Client: The target is bacterial 7,8-dihydroneopterin aldolase, an enzyme of folate synthesis. Its site spans helices, strands and loops.

Target sequence: MGVIRLKNMQFYGFHGVSESEKHLGGRFEVDVEMHLSLKGACESDDLNDTINYEAIYKTVDSCIRKDKFYLIEALANSIAKDILNGHPVDSLLVRVRKPHAPVKGVLDTIEVEIERNKADYV

Starting minibinder, 63 residues: GNYSPDTIFYLPGPGENRGELTAAQIKQMDPQQRQDLIEYLELYLRREDDPDARRVLAYARSQ

Backbone model:
């Protein structure tokens, strides 16, 4: 088993509960860790034996733009669902960060992390 | 430039369903919101040239 990570993908989207977030948008950061067998790709050196990283990025981008969620938990779930349904991945971990979220306090960022497999979406 | 409030700027991205912001929306942003947009556009443009991203970046910077 191996892992492929797309780290700190940057997006602009319209997710949140506040009118400002929904109307004006904000920046989102996404990590995806995909678990799958890499034995075939490691031996063959064939692009068809691994995940298309650009296709994963496009899937995440589509999730950010196609729907508007109140919660980044729901956004993370939507990303996980679309990747698992459209790509040959056994399981994955999705992290979504909202670096300038409108919360009272002194902190660097808000991050949610979920872990999913295909059985979670049957 | 000096755009009408209803002028639409398209956010960069690989898909058909691109995000949109009007000139009025960008003007309504507080400095942190506008800086977030600017930073996103600058990051994108370091990786991939996009005429729509250049247009919205120039406008956001002028506000």

Consultant: The target offers aromatic Tyr12 and Phe14, a helical patch at His23 and Leu24, and polar groups including Gln10, Arg27, Arg65 and His100. Every structure here is modelled, so each binding effect is a prediction, not a measurement.

Client: Each trial mutates the parent sequence, meaning the best binder so far. Does Pro12→Lys with Glu20→Lys reduce its hold on the target?

Consultant: Yes, the predicted hold is greatly reduced. Binder Pro12 has a backbone hydrogen bond with target Arg65, and Glu20 grazes target Phe14. The variant has no reliable pose, so repulsion between lysine and arginine is only a guess.

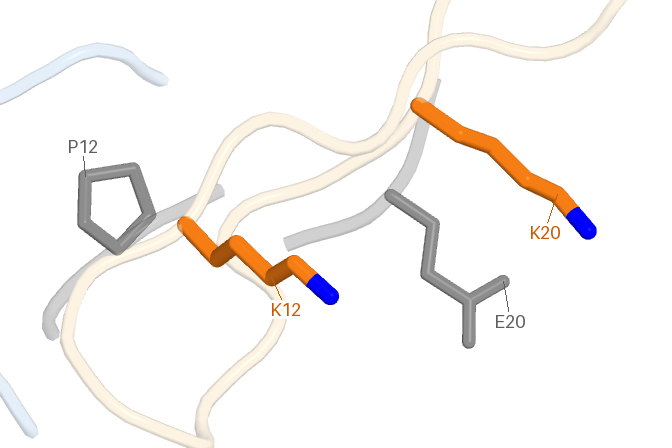
Pro12→Lys and Glu20→Lys, with old side chains gray and new ones orange; target residues, elsewhere blue, are too distant to draw. Here and below, any dashes link polar atoms that lie close in one sampled model; a bond that most other predictions lack is treated as absent in the text.

Client: Is the Gly19→Asp, Gln25→Met variant a weaker or stronger partner?

Consultant: Far weaker, by prediction, and it cannot be placed with confidence. Methionine cannot reproduce binder Gln25's hydrogen bonds to target His23, though the new charge in the loop may also matter.

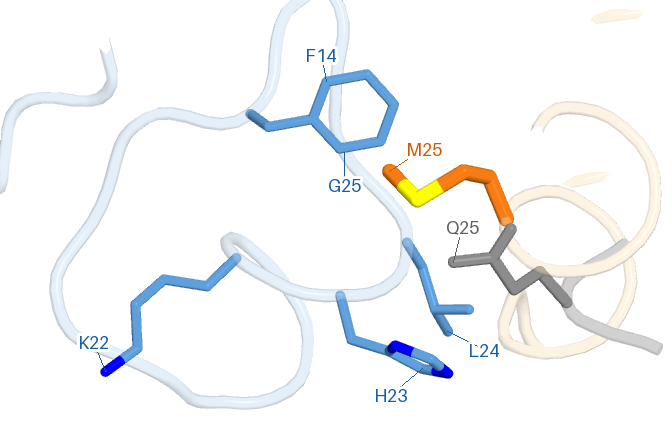
Gln25→Met, laid onto the parent pose, near target His23 and Leu24.

Client: Would Asn17→His with Leu37→Asn make the binder better?

Consultant: Probably not; it looks much worse, with no dependable pose. Binder Asn17 is peripheral, while Leu37, on the second helix, rests against target Tyr12. Losing that hydrophobic contact is a plausible cause, though neither mutation is isolated.

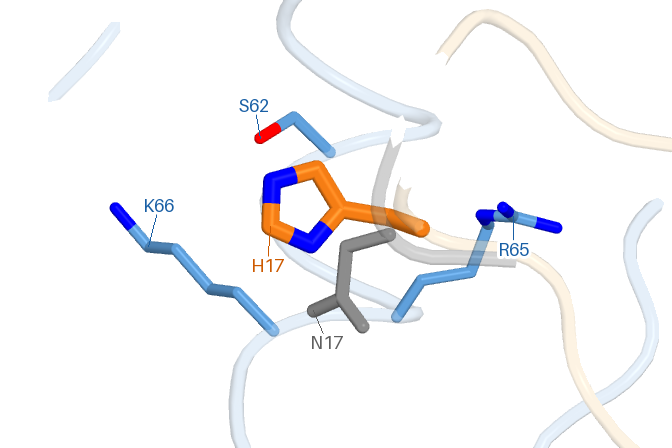
Asn17→His near target Ser62, Arg65 and Lys66.

Client: Does Tyr40→Ser loosen the hold?

Consultant: Yes, the modelled hold is reduced. From the second helix, binder Tyr40 covers target Gln10, Phe11, Tyr12 and Arg27. Serine reaches only Tyr12, suggesting that these strands suit a broad ring.

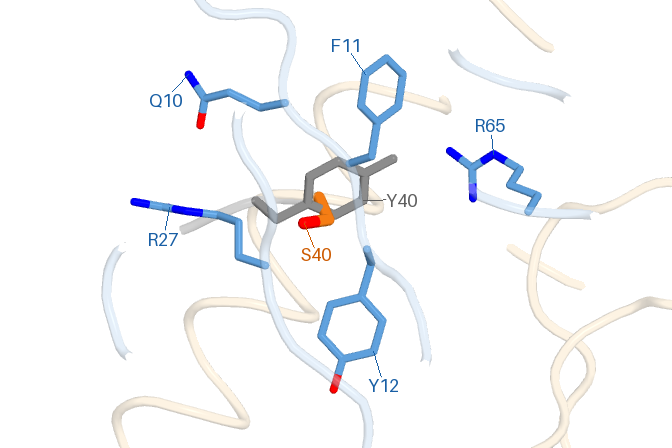
Tyr40→Ser with target Gln10, Phe11, Tyr12 and Arg27.

Client: Is the Leu11→Asp, Leu43→Gln variant weaker or stronger?

Consultant: Much weaker in the prediction, with no settled placement. Binder Leu11 lies against target Tyr12 and Phe14, and Leu43 against target Gln10. Both mutations remove nonpolar surface, and burying a charge against aromatic rings is generally costly.

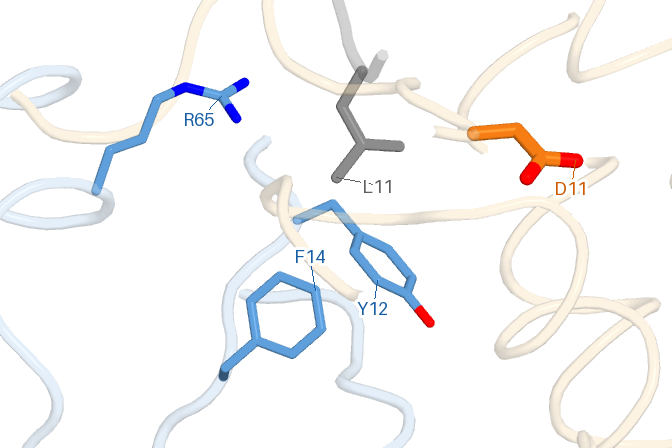
Leu11→Asp, laid onto the parent pose, near target Tyr12, Phe14 and Arg65.

Client: Would Gln25→Tyr with Asp36→Glu help?

Consultant: Probably not; it looks worse. Glutamate keeps the hydrogen bond to target His100 and reaches target Arg27. Tyrosine still touches target His23 and Leu24, but binder positions 25 and 28 stop hydrogen bonding to His23, which may outweigh the gains.

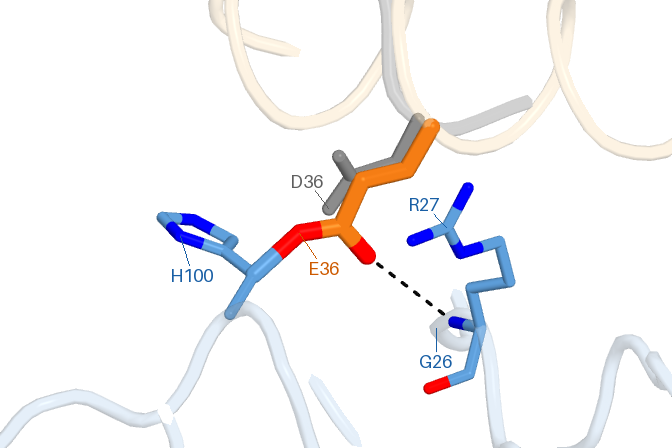
Asp36→Glu with target Arg27 and His100.

Client: Does Asn17→Thr with Gln25→Glu reduce the hold?

Consultant: Yes, the computed hold drops. Threonine gains a backbone hydrogen bond with target Arg65, but binder positions 25 and 28 again lose their bonds to target His23. Glutamate lacks glutamine's hydrogen-donating amide, which could contribute.

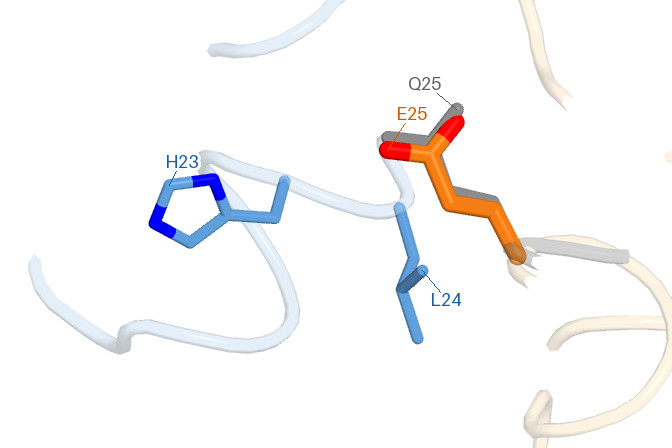
Gln25→Glu beside target His23 and Leu24.

Client: Is Leu43→Gln alone weaker or stronger?

Consultant: Far weaker, the prediction suggests. Packing against target Gln10 becomes a hydrogen bond, while binder Glu39 loses its salt bridge to target Arg27 and Gln25 loses a bond to target His23. One new hydrogen bond apparently does not compensate.

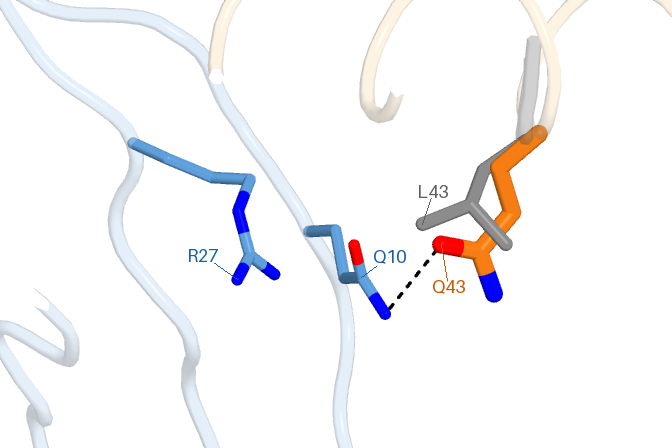
Leu43→Gln with target Gln10 and Arg27.

Client: Would Gly19→Gln with Glu20→Arg make it better?

Consultant: Probably, yes, and both enter the parent sequence. Glutamine gives the loop a side chain to lay against target Phe14, which Arg20 only brushes, and binder Leu21 now meets target Leu24. Added packing may explain the gain, but the credit cannot be divided.

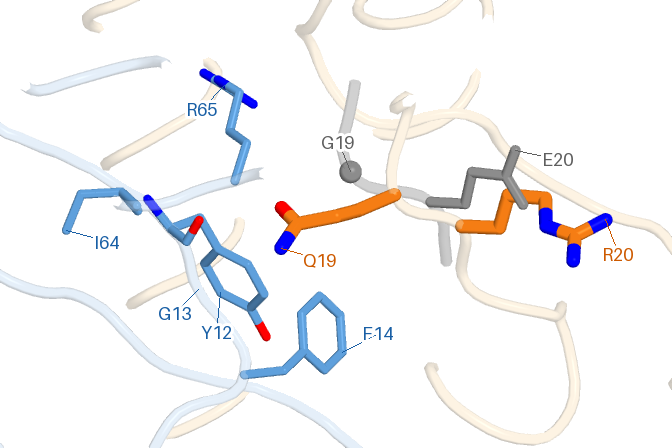
Gly19→Gln and Glu20→Arg near target Tyr12, Phe14 and Arg65.

Client: Does Pro12→Val with Gln25→Glu weaken the grip?

Consultant: Yes, the predicted grip falls sharply. The binder loses position 12's backbone bond with target Arg65 and its hydrogen bonds to target His23. Removing proline may also loosen the loop.

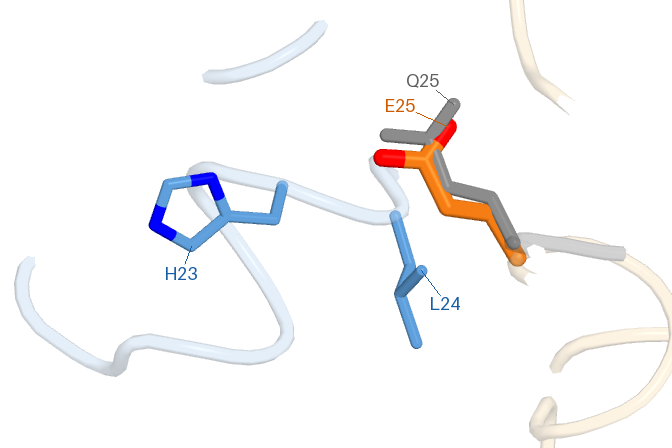
Gln25→Glu with target His23 and Leu24.

Client: Is the Gln32→Asp variant a weaker or stronger partner?

Consultant: Much weaker, as modelled. In the parent sequence, Gln32 touches and hydrogen bonds to target His100. Shorter, charged aspartate may fit poorly there, but there is no trustworthy pose to check.

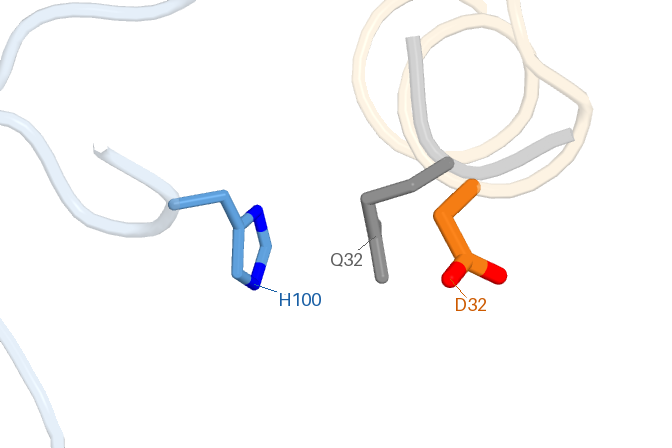
Gln32→Asp, laid onto the parent pose, near target His100.

Client: Would Glu39→Phe improve the binder?

Consultant: Probably, yes, so it is carried forward. The ring lies against target Arg27, and binder Asp36 takes over the salt bridge. Arginine suits both aromatic and acidic partners, which may outweigh losing binder Tyr40's contact with it and Pro12's bond to target Arg65.

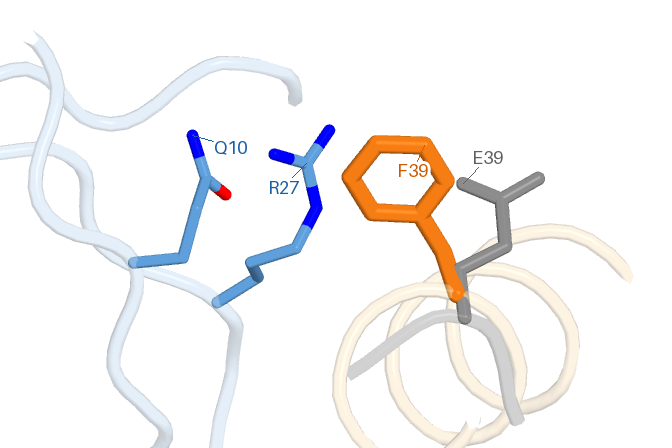
Glu39→Phe with target Gln10 and Arg27.

Client: Does Phe39→Glu with Leu43→His reduce the hold?

Consultant: Yes, a looser hold is expected. Glutamate regains its salt bridge to target Arg27, and histidine still touches target Gln10. This fits a preference for the ring at 39, although two positions change.

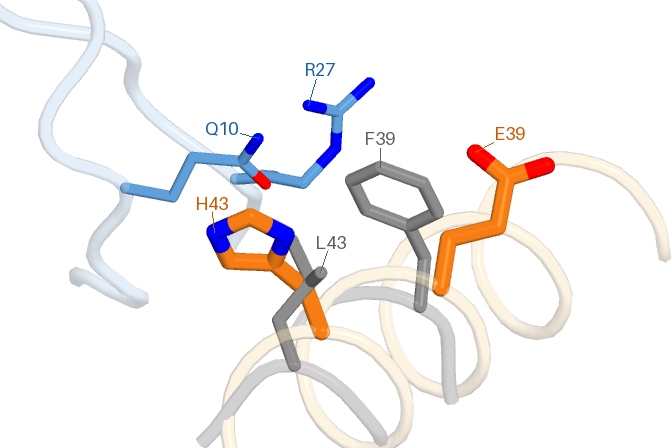
Phe39→Glu and Leu43→His with target Gln10 and Arg27.

Client: Is the Tyr40→Trp, Leu43→His variant weaker or stronger?

Consultant: Weaker, it appears from the model. Tryptophan covers target Gln10, Phe11 and Tyr12, as tyrosine does, while histidine makes no lasting contact. Either could be responsible.

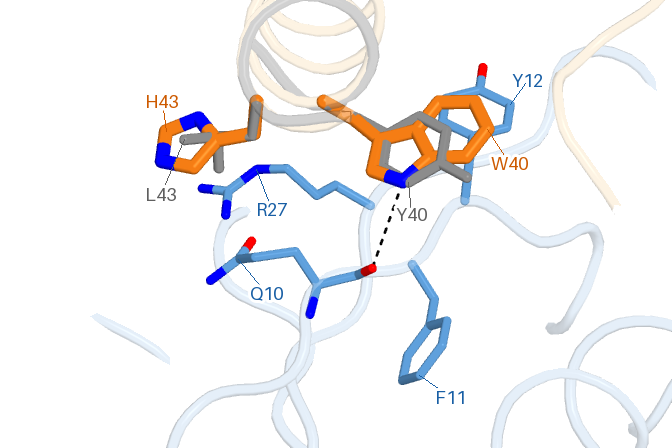
Tyr40→Trp and Leu43→His near target Gln10, Phe11 and Tyr12.

Client: Would Tyr40→Trp alone be better?

Consultant: Probably not; it looks worse. The larger ring keeps those neighbours and adds a hydrogen bond to the backbone of target Gln10, so the contacts do not explain the decline.

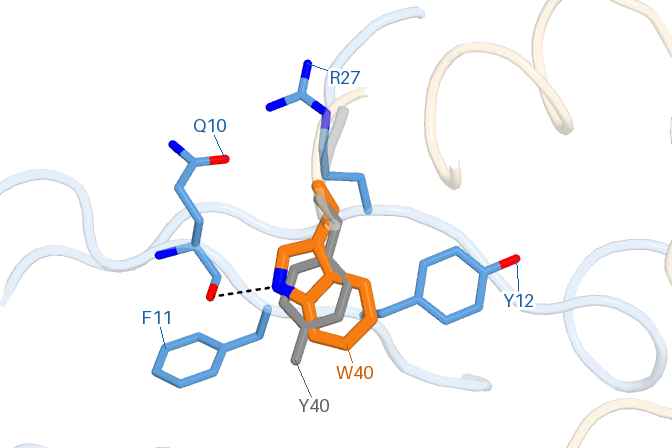
Tyr40→Trp with target Gln10, Phe11 and Tyr12.

Client: Does Leu11→Phe loosen the hold?

Consultant: Yes, the predicted hold is reduced. The ring touches target Tyr12 but loses target Phe14. Elsewhere, hydrogen bonds form with target Arg65 and Lys68 and one to His23 disappears, leaving no clear cause.

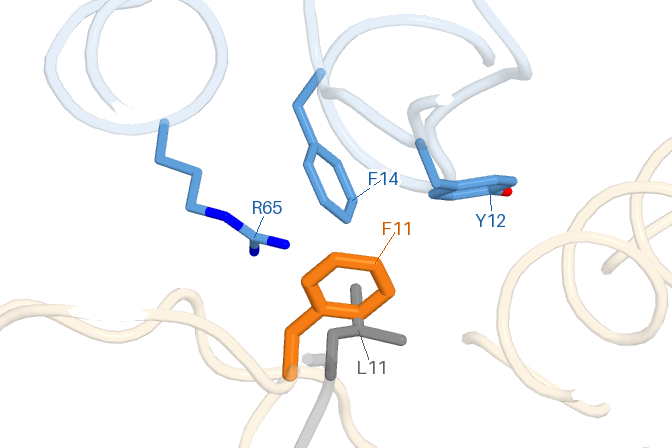
Leu11→Phe with target Tyr12, Phe14 and Arg65.

Client: Is the Gln19→Leu, Phe39→Glu variant weaker or stronger?

Consultant: Far weaker by computation, with no convincing pose. It replaces binder Gln19, which meets target Phe14 and Arg65, and removes the ring against target Arg27. Both losses may count.

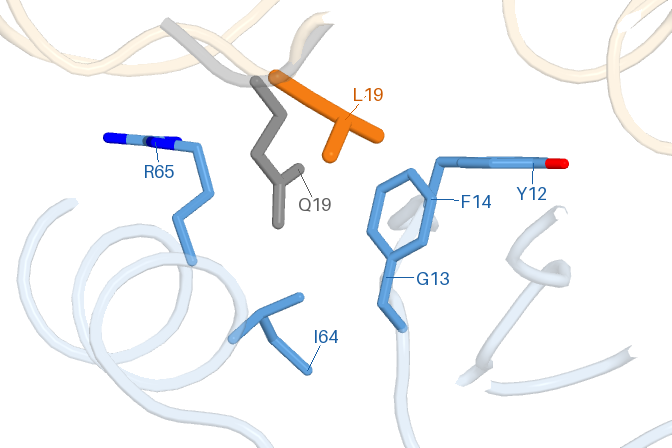
Gln19→Leu, laid onto the parent pose, near target Phe14 and Arg65.

Client: Would Leu11→Phe with Leu43→His make the binder better?

Consultant: Probably, yes, and both join the parent sequence. Binder Phe11 now spans target Tyr12, Phe14 and Arg65. Binder Gln19 bonds to target Lys68 and Gln33 to the backbone of target Gly25, though Gln25 loses its bonds to target His23. Leu11→Phe alone looks worse, so the pairing seems to matter, but His43 has no stable target contact to show why.

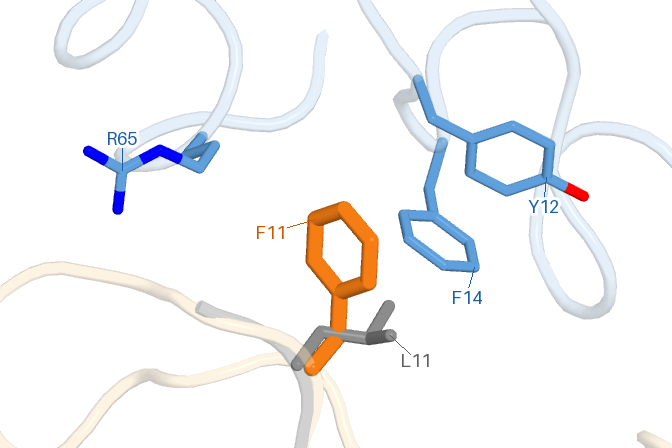
Leu11→Phe, with the old binder laid onto the new pose, near target Tyr12, Phe14 and Arg65.

Client: Does Met29→Trp with Gln32→Ser reduce the hold?

Consultant: Yes, the expected hold is greatly reduced, and the placement is uncertain. Binder Met29 rests on target Leu24, and Gln32 on target His100. Tryptophan may be too bulky, or serine too short.

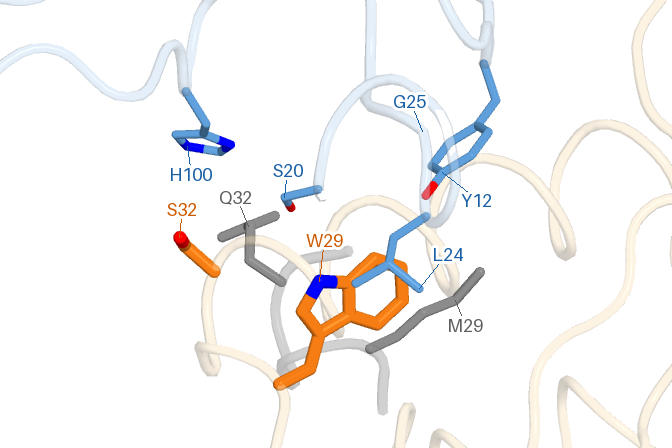
Met29→Trp and Gln32→Ser near target Ser20, Leu24 and His100.

Client: Which design is best overall?

Consultant: The one carrying Leu11→Phe, Gly19→Gln, Glu20→Arg, Glu39→Phe and Leu43→His. It is predicted to be far better than the start, with a confidently modelled interface.

Final sequence: GNYSPDTIFYFPGPGENRQRLTAAQIKQMDPQQRQDLIFYLEHYLRREDDPDARRVLAYARSQ

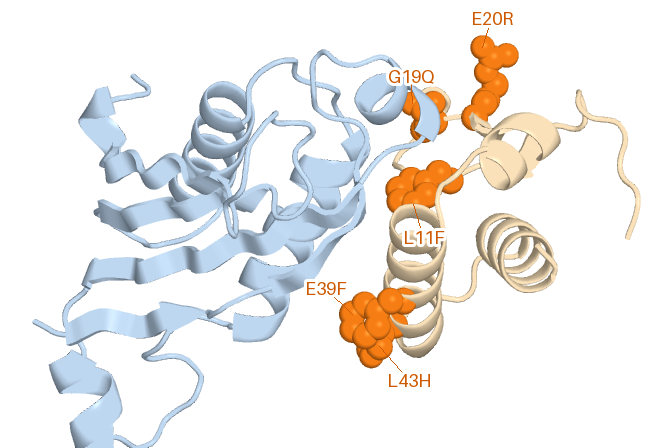
The final complex, with the target pale blue, the binder pale orange and side chains that differ from the start as orange spheres.

Client: What does this target want from a binder?

Consultant: The predictions favor covering target Tyr12 and Phe14 with binder Leu21, Leu37, Tyr40, Gln19 and a hydrophobic residue at 11, where phenylalanine helps when paired with His43. Tyrosine beats both serine and tryptophan at 40, and in the final model it hydrogen bonds to target Asp61 and Arg65. Phenylalanine is favored over glutamate at 39, although it is not among the final contacts.

Around that core, they favor binder Asp36 pairing with target Arg27, Arg47 with target Asp61, Gln32 against target His100, and Gln33 bonding to target Ser20 and Gly25. Binder Gln25 and Met29 cover target Leu24.

They disfavor aspartate at 32 and glutamine at 43. Less certainly, since the evidence comes from paired mutations, they argue against replacing binder Pro12 or Gln25, or putting polar side chains at 11 or 37.